Scientist: A phenylalanine on one helix stands out in this site, on a carrier domain-containing protein from Actinomycetes. The target sequence is: MMSAQSPEAIIQAHWCDVLGVEEALPEDGFFELGGHSLLAIELLERIESELGIEIPADVLFVEGTLSAVLNAAGKAMAQ

The starting nanobody, numbered sequentially along its chain, is: QVQLVESGGGLVQPGRSLRLSCAASGYIDIIIYMAWYRQAPGKQRELVASILSSGRTRYADSVKGRFTISRDNGKNTVYLQMNSLKPEDTAVYYCNVEGGSYWGQGTQVTVSS

Predicted structure:
């Protein structure tokens, strides 16, 4: 029986896929790892589509870390 | 090299309006994200409003219905129309383009009787 992925695991998978990296660590910065504006929008769209939530763009563009994205997703899901 | 020039701040009475502008120059890529943040004394910088190249906007709850963000893509300029100003809006307002290190020097807005 296949277990449902946690929201955290789903986000980590998209982060890795969009950036082309093998590992997603909480302190990692999207733009420091080679991300750019169009990839940032793609990442947010993937997360929002799969989880049915909205993540404010400033979370990624200004804060920029995986932990910031995870925290914002958690808040959006709790409402 | 990217330069951000903010203008439009000032001292006004409650209930009045101000318009801020921020022109971004030296940017060679499509600007996706433009935003206004503010920082009051003793507080952390907070988002006031943001706008994406698609036209999608977001506002802080405290300014919804009073503030309007807009952009002119031909001039790489973002605006903030601030109506019905309150003393609580007193802060230094900062322009941000694409996040990271691209922040303006700030423009002071003071709302006081």
């Amino acid at each position: 029986m296949m277990s449902a992925q946690s929201p955290e695991a789903i986000i980590q998978a998209h982060w890795c896929d969009v950036l082309g990296v093998e590992e997603a660590l909480p302190e990692d910065g999207f733009f420091e790892l080679g991300g750019h504006s169009l990839l940032a929008i793609e990442l947010l769209e993937r997360i929002e589509s799969e989880l049915g939530i909205e993540i404010p763009a400033d979370v990624l563009f200004v804060e920029g870390t995986l932990s910031a994205v995870l925290n914002a997703a958690g808040k959006a899901m709790a409402q | 090299q990217v330069q951000l020039v903010e203008s439009g701040g000032g001292l006004v009475q409650p209930g009045r309006s101000l318009r801020l502008s921020c022109a971004a120059s030296g940017y060679i890529d499509i600007i996706i994200y433009m935003a206004w943040y503010r920082q009051a004394p003793g507080k952390q910088r907070e988002l006031v409003a943001s706008i994406l190249s698609s036209g999608r906007t977001r506002y802080a709850d405290s300014v919804k219905g009073r503030f309007t963000i807009s952009r002119d893509n031909g001039k790489n300029t973002v605006y903030l129309q601030m109506n019905s100003l309150k003393p609580e809006d007193t802060a230094v307002y900062y322009c941000n383009v694409e996040g990271g290190s691209y922040w303006g020097q700030g423009t002071q807005v003071t709302v006081s009787s």

Where do they meet?

Colleague: Every structure and binding effect here comes from computation, not measurement. In CDR1, the binder's I32 rests on target S37, I41 and that phenylalanine, F61, while Y33 lies against A57, D58, F61 and V62. In CDR2, L52 meets target I41, R56 pairs with E48 and E54, and R58 rests on P56. CDR3's E98 hydrogen-bonds to target S37.

Scientist: With that as the reference, does Y33->W make the binder less effective?

Colleague: No, it is predicted to be far more effective, and becomes the reference. Tryptophan keeps target F61 and V62 and hydrogen-bonds to D58, plausibly through its ring NH. Binder S50 also bonds to D58 and L52 settles on A57, although I32 loses F61 and R56 loses E48.

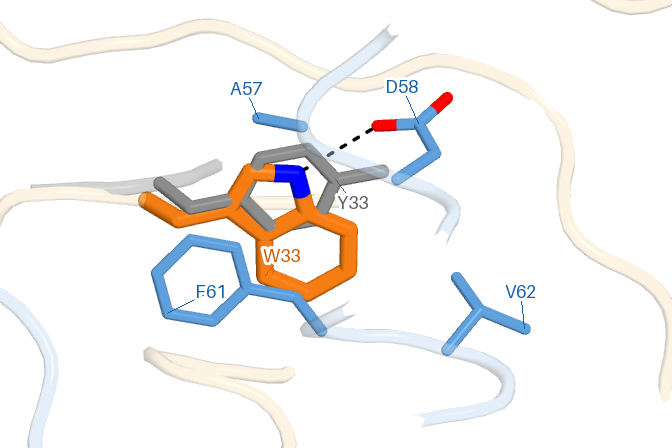
Y33->W beside target A57, D58, F61 and V62, with the old side chain gray, the new one orange and target residues blue. In every panel, a dashed line is a polar contact in that particular model; the description keeps to bonds found in a majority of the models.

Scientist: Is W33->F likely to strengthen binding?

Colleague: No, it probably weakens it greatly. No reliable pose emerges. Phenylalanine is aromatic but smaller, and cannot donate a hydrogen bond to target D58.

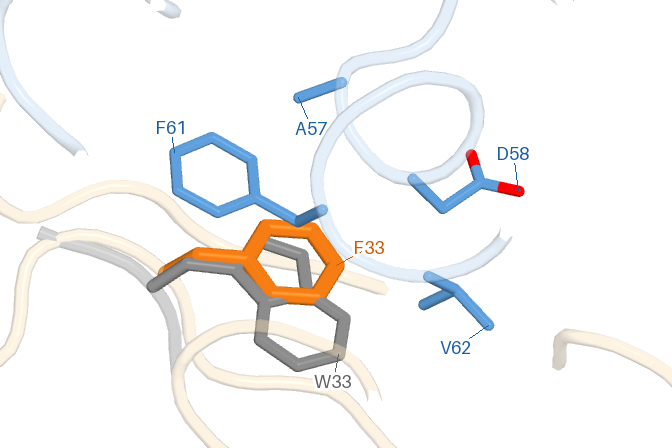
W33->F with target A57, D58, F61 and V62.

Scientist: Is L52->T/R56->V harmful or helpful to the complex?

Colleague: Very harmful, by prediction, leaving the docking uncertain. Threonine offers target A57 less hydrocarbon than leucine, and valine cannot form the salt bridge with E54. Either could matter.

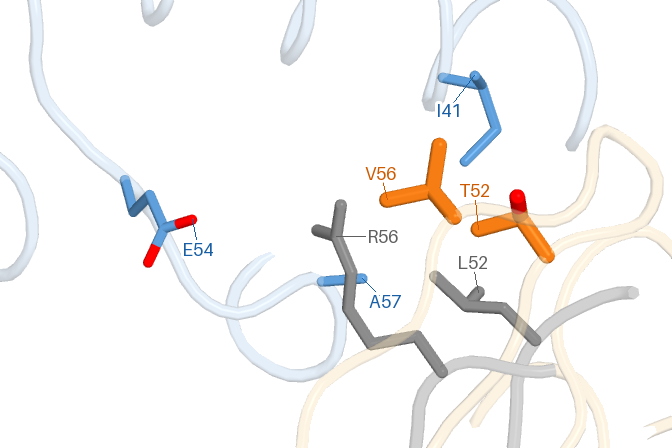
L52->T/R56->V near target I41, E54 and A57.

Scientist: Can the R56->K/S101->Q variant out-bind the reference?

Colleague: Yes, it is predicted to, and both substitutions carry forward. Lysine keeps the salt bridge to target E54, and position 101 in CDR3 makes no lasting contact either way, so the contacts don't explain the gain.

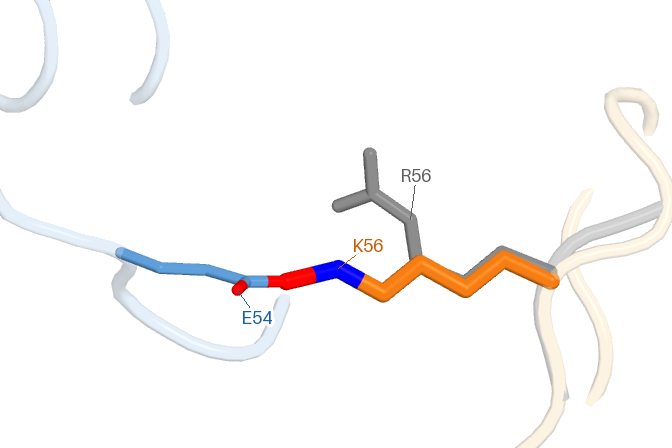
R56->K beside target E54.

Scientist: Does I32->H make the binder less effective?

Colleague: Yes, far less in the model. Isoleucine now covers target S37, L38 and I41, whereas histidine loses L38. A flat, polar ring seems a poor match for this largely aliphatic patch.

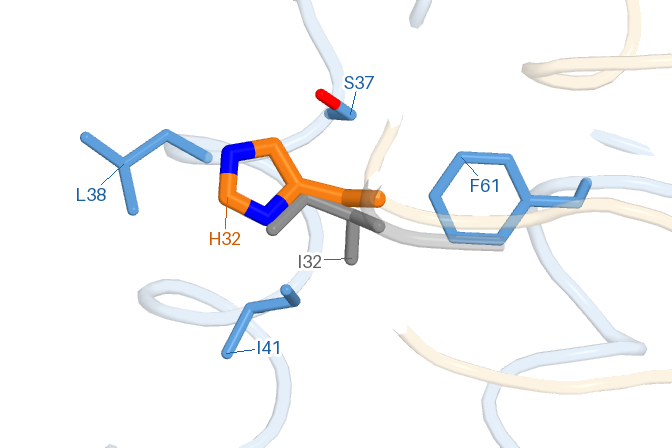
I32->H with target S37, L38, I41 and F61.

Scientist: Is W33->V likely to strengthen binding?

Colleague: No, much weaker binding is expected, with no dependable pose. Valine is hydrophobic, but probably too short to span target F61 and V62, and it has no donor for D58.

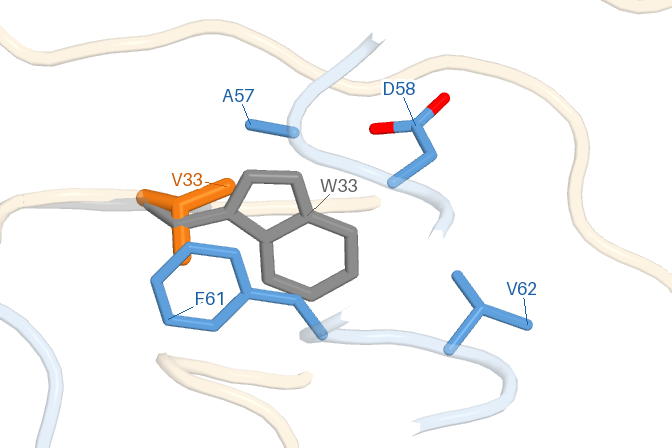
W33->V laid onto the earlier design's pose, with target A57, D58, F61 and V62.

Scientist: Would W33->M/R58->D harm or help?

Colleague: It is predicted to do great harm, and the binder finds no clear placement. Methionine lacks tryptophan's ring and donor. In the reference, binder R58 rests on target P56 and forms a salt bridge with target D58, so aspartate could turn attraction into repulsion.

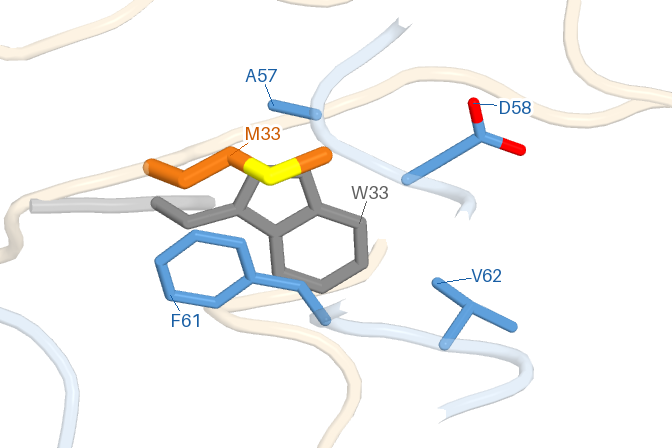
W33->M near target A57, D58, F61 and V62.

Scientist: Can R58->K/G99->S out-bind the reference?

Colleague: No, it falls far short in the prediction. Lysine touches target D58 but loses the salt bridge and P56. In CDR3, glycine only grazes target F61, while serine contacts F31 and F61 and bonds to F61's backbone. Binder E98 also packs closer to S37. Losing arginine may outweigh these additions, but serine could carry its own cost.

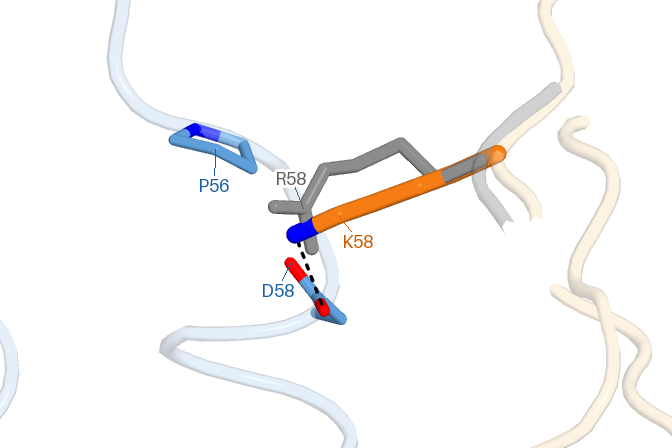
R58->K beside target P56 and D58.

Scientist: Does S50->W/R58->Y make the binder less effective?

Colleague: Yes, the computed drop is large. Like serine, W50 hydrogen-bonds to target D58, and it also lies across P56, A57 and D58. But Y58 holds none of arginine's contacts, and binder W33 loses its bond to D58. The bulky newcomer may disrupt the arrangement around that carboxylate.

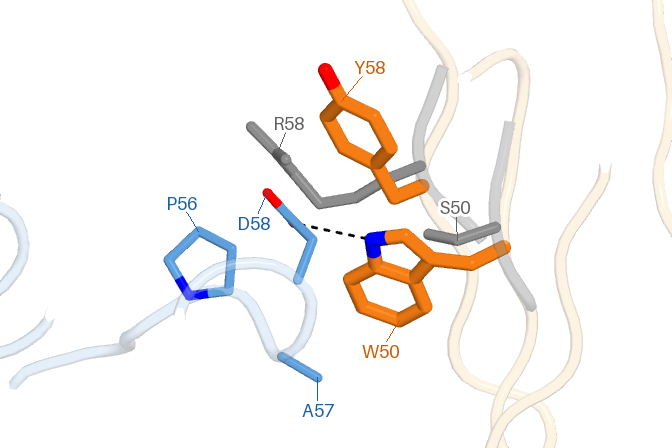
S50->W/R58->Y with target P56, A57 and D58.

Scientist: Is L52->I/G99->D likely to strengthen binding?

Colleague: No, it probably weakens it sharply, and the pose becomes unreliable. Isoleucine branches nearer the backbone than leucine, which may spoil the fit on target A57, while aspartate puts a charge beside F61. Their effects can't be separated here.

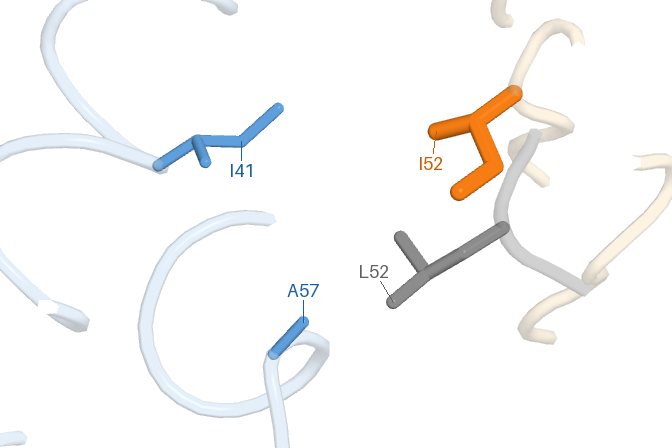
L52->I near target I41 and A57.

Scientist: Is T57->A/E98->D harmful or helpful?

Colleague: Helpful, according to the model, so this variant becomes the reference. The shorter acid keeps the hydrogen bond to target S37 and adds packing on S37 and F61, while binder W33 gains packing on D58. That suggests a snugger fit. Binder position 57, in CDR2, makes no persistent contact before or after, but could contribute indirectly.

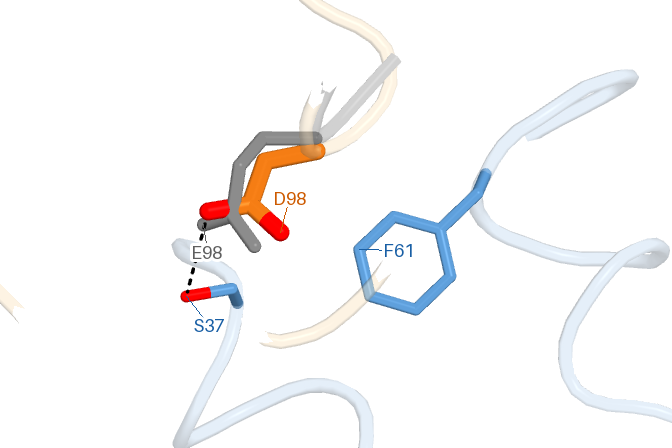
E98->D beside target S37 and F61.

Scientist: Can S50->T/L52->N out-bind the reference?

Colleague: No, it is expected to fall well short, without a trustworthy pose. Threonine keeps the hydroxyl that bonds to target D58, but its methyl may crowd it. Asparagine brings a polar amide where leucine meets A57.

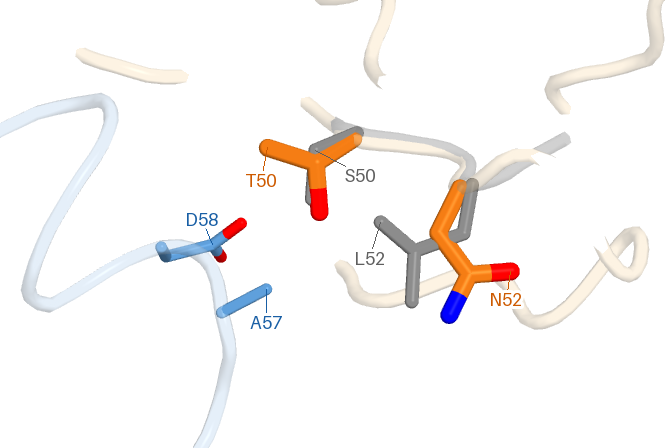
S50->T/L52->N laid onto the earlier design's pose, with target A57 and D58.

Scientist: Does W33->F/L52->I make the binder less effective?

Colleague: Yes, much less by prediction. Phenylalanine covers target A57, D58, F61 and V62, and binder I32 regains F61. Yet positions 33 and 50 both lose their hydrogen bonds to D58, and I52 only brushes A57. Packing alone apparently cannot make up for that.

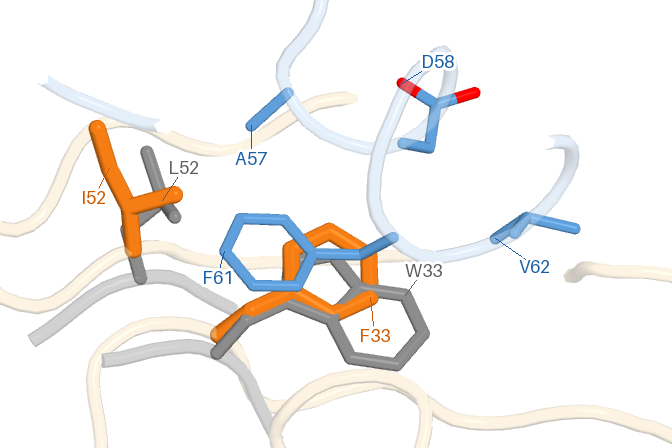
W33->F/L52->I with target A57, D58, F61 and V62.

Scientist: Is W33->E/D98->W likely to strengthen binding?

Colleague: No, a severe weakening is predicted, with no settled docking. Glutamate replaces the donor to target D58 with a like charge, and tryptophan may be too large for aspartate's place between S37 and F61.

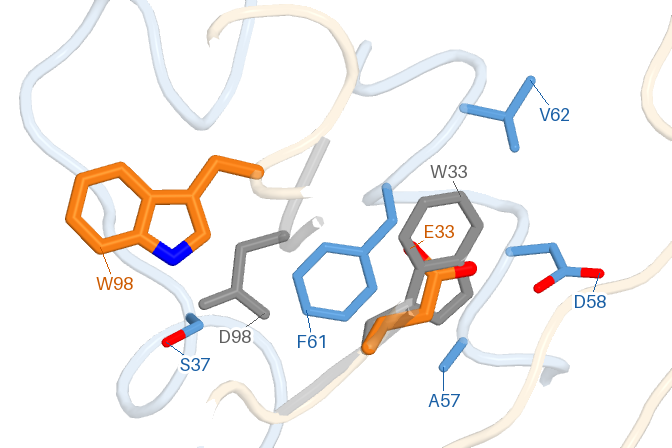
W33->E/D98->W laid onto the earlier design's pose, with target S37, A57, D58, F61 and V62.

Scientist: Would I30->A/W33->N harm or help?

Colleague: The model points to serious harm and gives no firm pose. Binder I30, in CDR1, has no regular target contact, which makes position 33 the likelier cause. Asparagine can donate a hydrogen bond, but offers little surface for target F61 and V62.

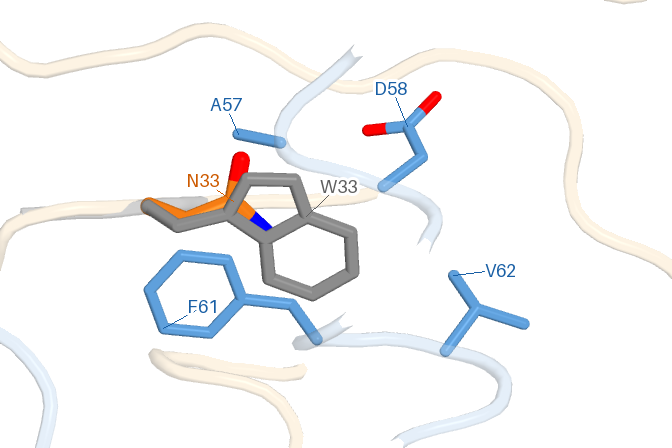
W33->N laid onto the earlier design's pose, with target A57, D58, F61 and V62.

Scientist: Can K56->R out-bind the reference?

Colleague: No, it is predicted to fall short, though less drastically. Both residues pair with target E54, but with arginine the binder's framework L47 loses its contact with V62, perhaps through a small shift in pose. This suggests lysine contributes to the earlier R56->K/S101->Q gain.

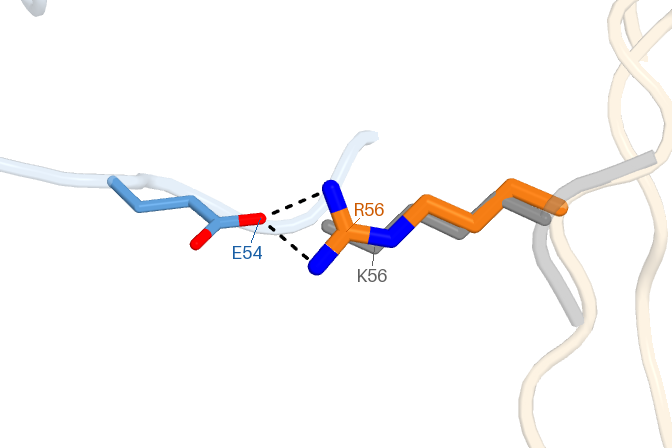
K56->R beside target E54.

Scientist: Does D98->M make the binder less effective?

Colleague: Yes, far less in the prediction, and the placement becomes doubtful. Methionine might suit target F61, but it is longer than aspartate and gives up the carboxylate that bonds to S37.

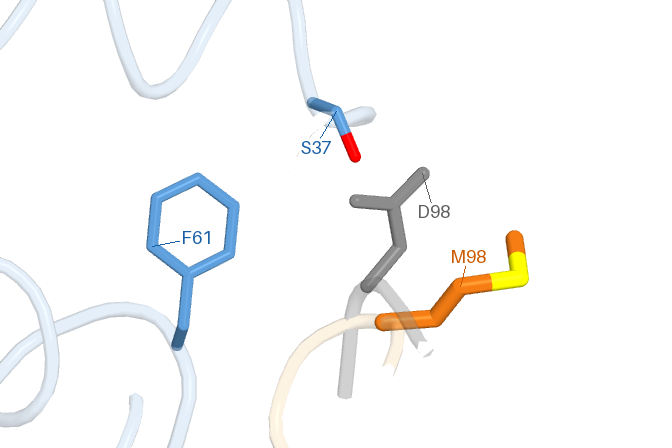
D98->M near target S37 and F61.

Scientist: Which design comes out best?

Colleague: The one carrying Y33->W/R56->K/T57->A/E98->D/S101->Q. It has a confidently modelled interface and is predicted to bind far better than the start. Its sequence is: QVQLVESGGGLVQPGRSLRLSCAASGYIDIIIWMAWYRQAPGKQRELVASILSSGKARYADSVKGRFTISRDNGKNTVYLQMNSLKPEDTAVYYCNVDGGQYWGQGTQVTVSS

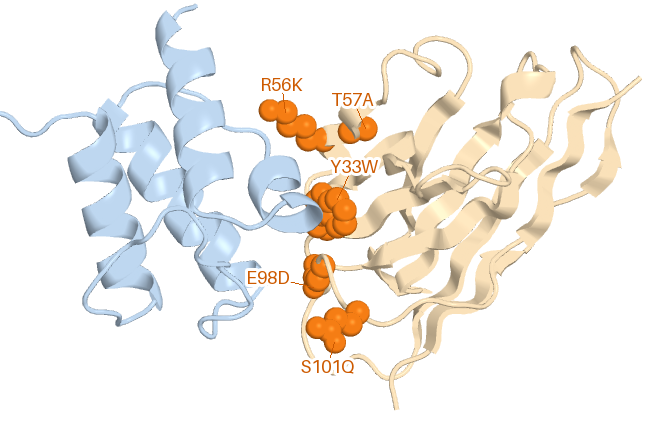
The final complex, with the target pale blue, the binder pale orange and side chains that differ from the start as orange spheres.

Scientist: So what does this target want from a binder?

Colleague: The predictions favor tryptophan at binder position 33, combining a broad ring for target F61 and V62 with a donor for D58. Around that same aspartate they favor a small hydroxyl at 50 and arginine at 58, which also rests on P56. They prefer aliphatic side chains elsewhere: I32 on target S37, L38 and I41, L52 on A57, and L47 on V62. Lysine at 56 suits target E54, and a short acid at 98 suits S37 and F61.

They disfavor smaller residues at 33, histidine at 32, methionine at 98, and variants that lose bonds to target D58, even when they add packing. The preferences at 50, 52 and 58 are less certain, since those positions change only alongside others, and L47 is never varied.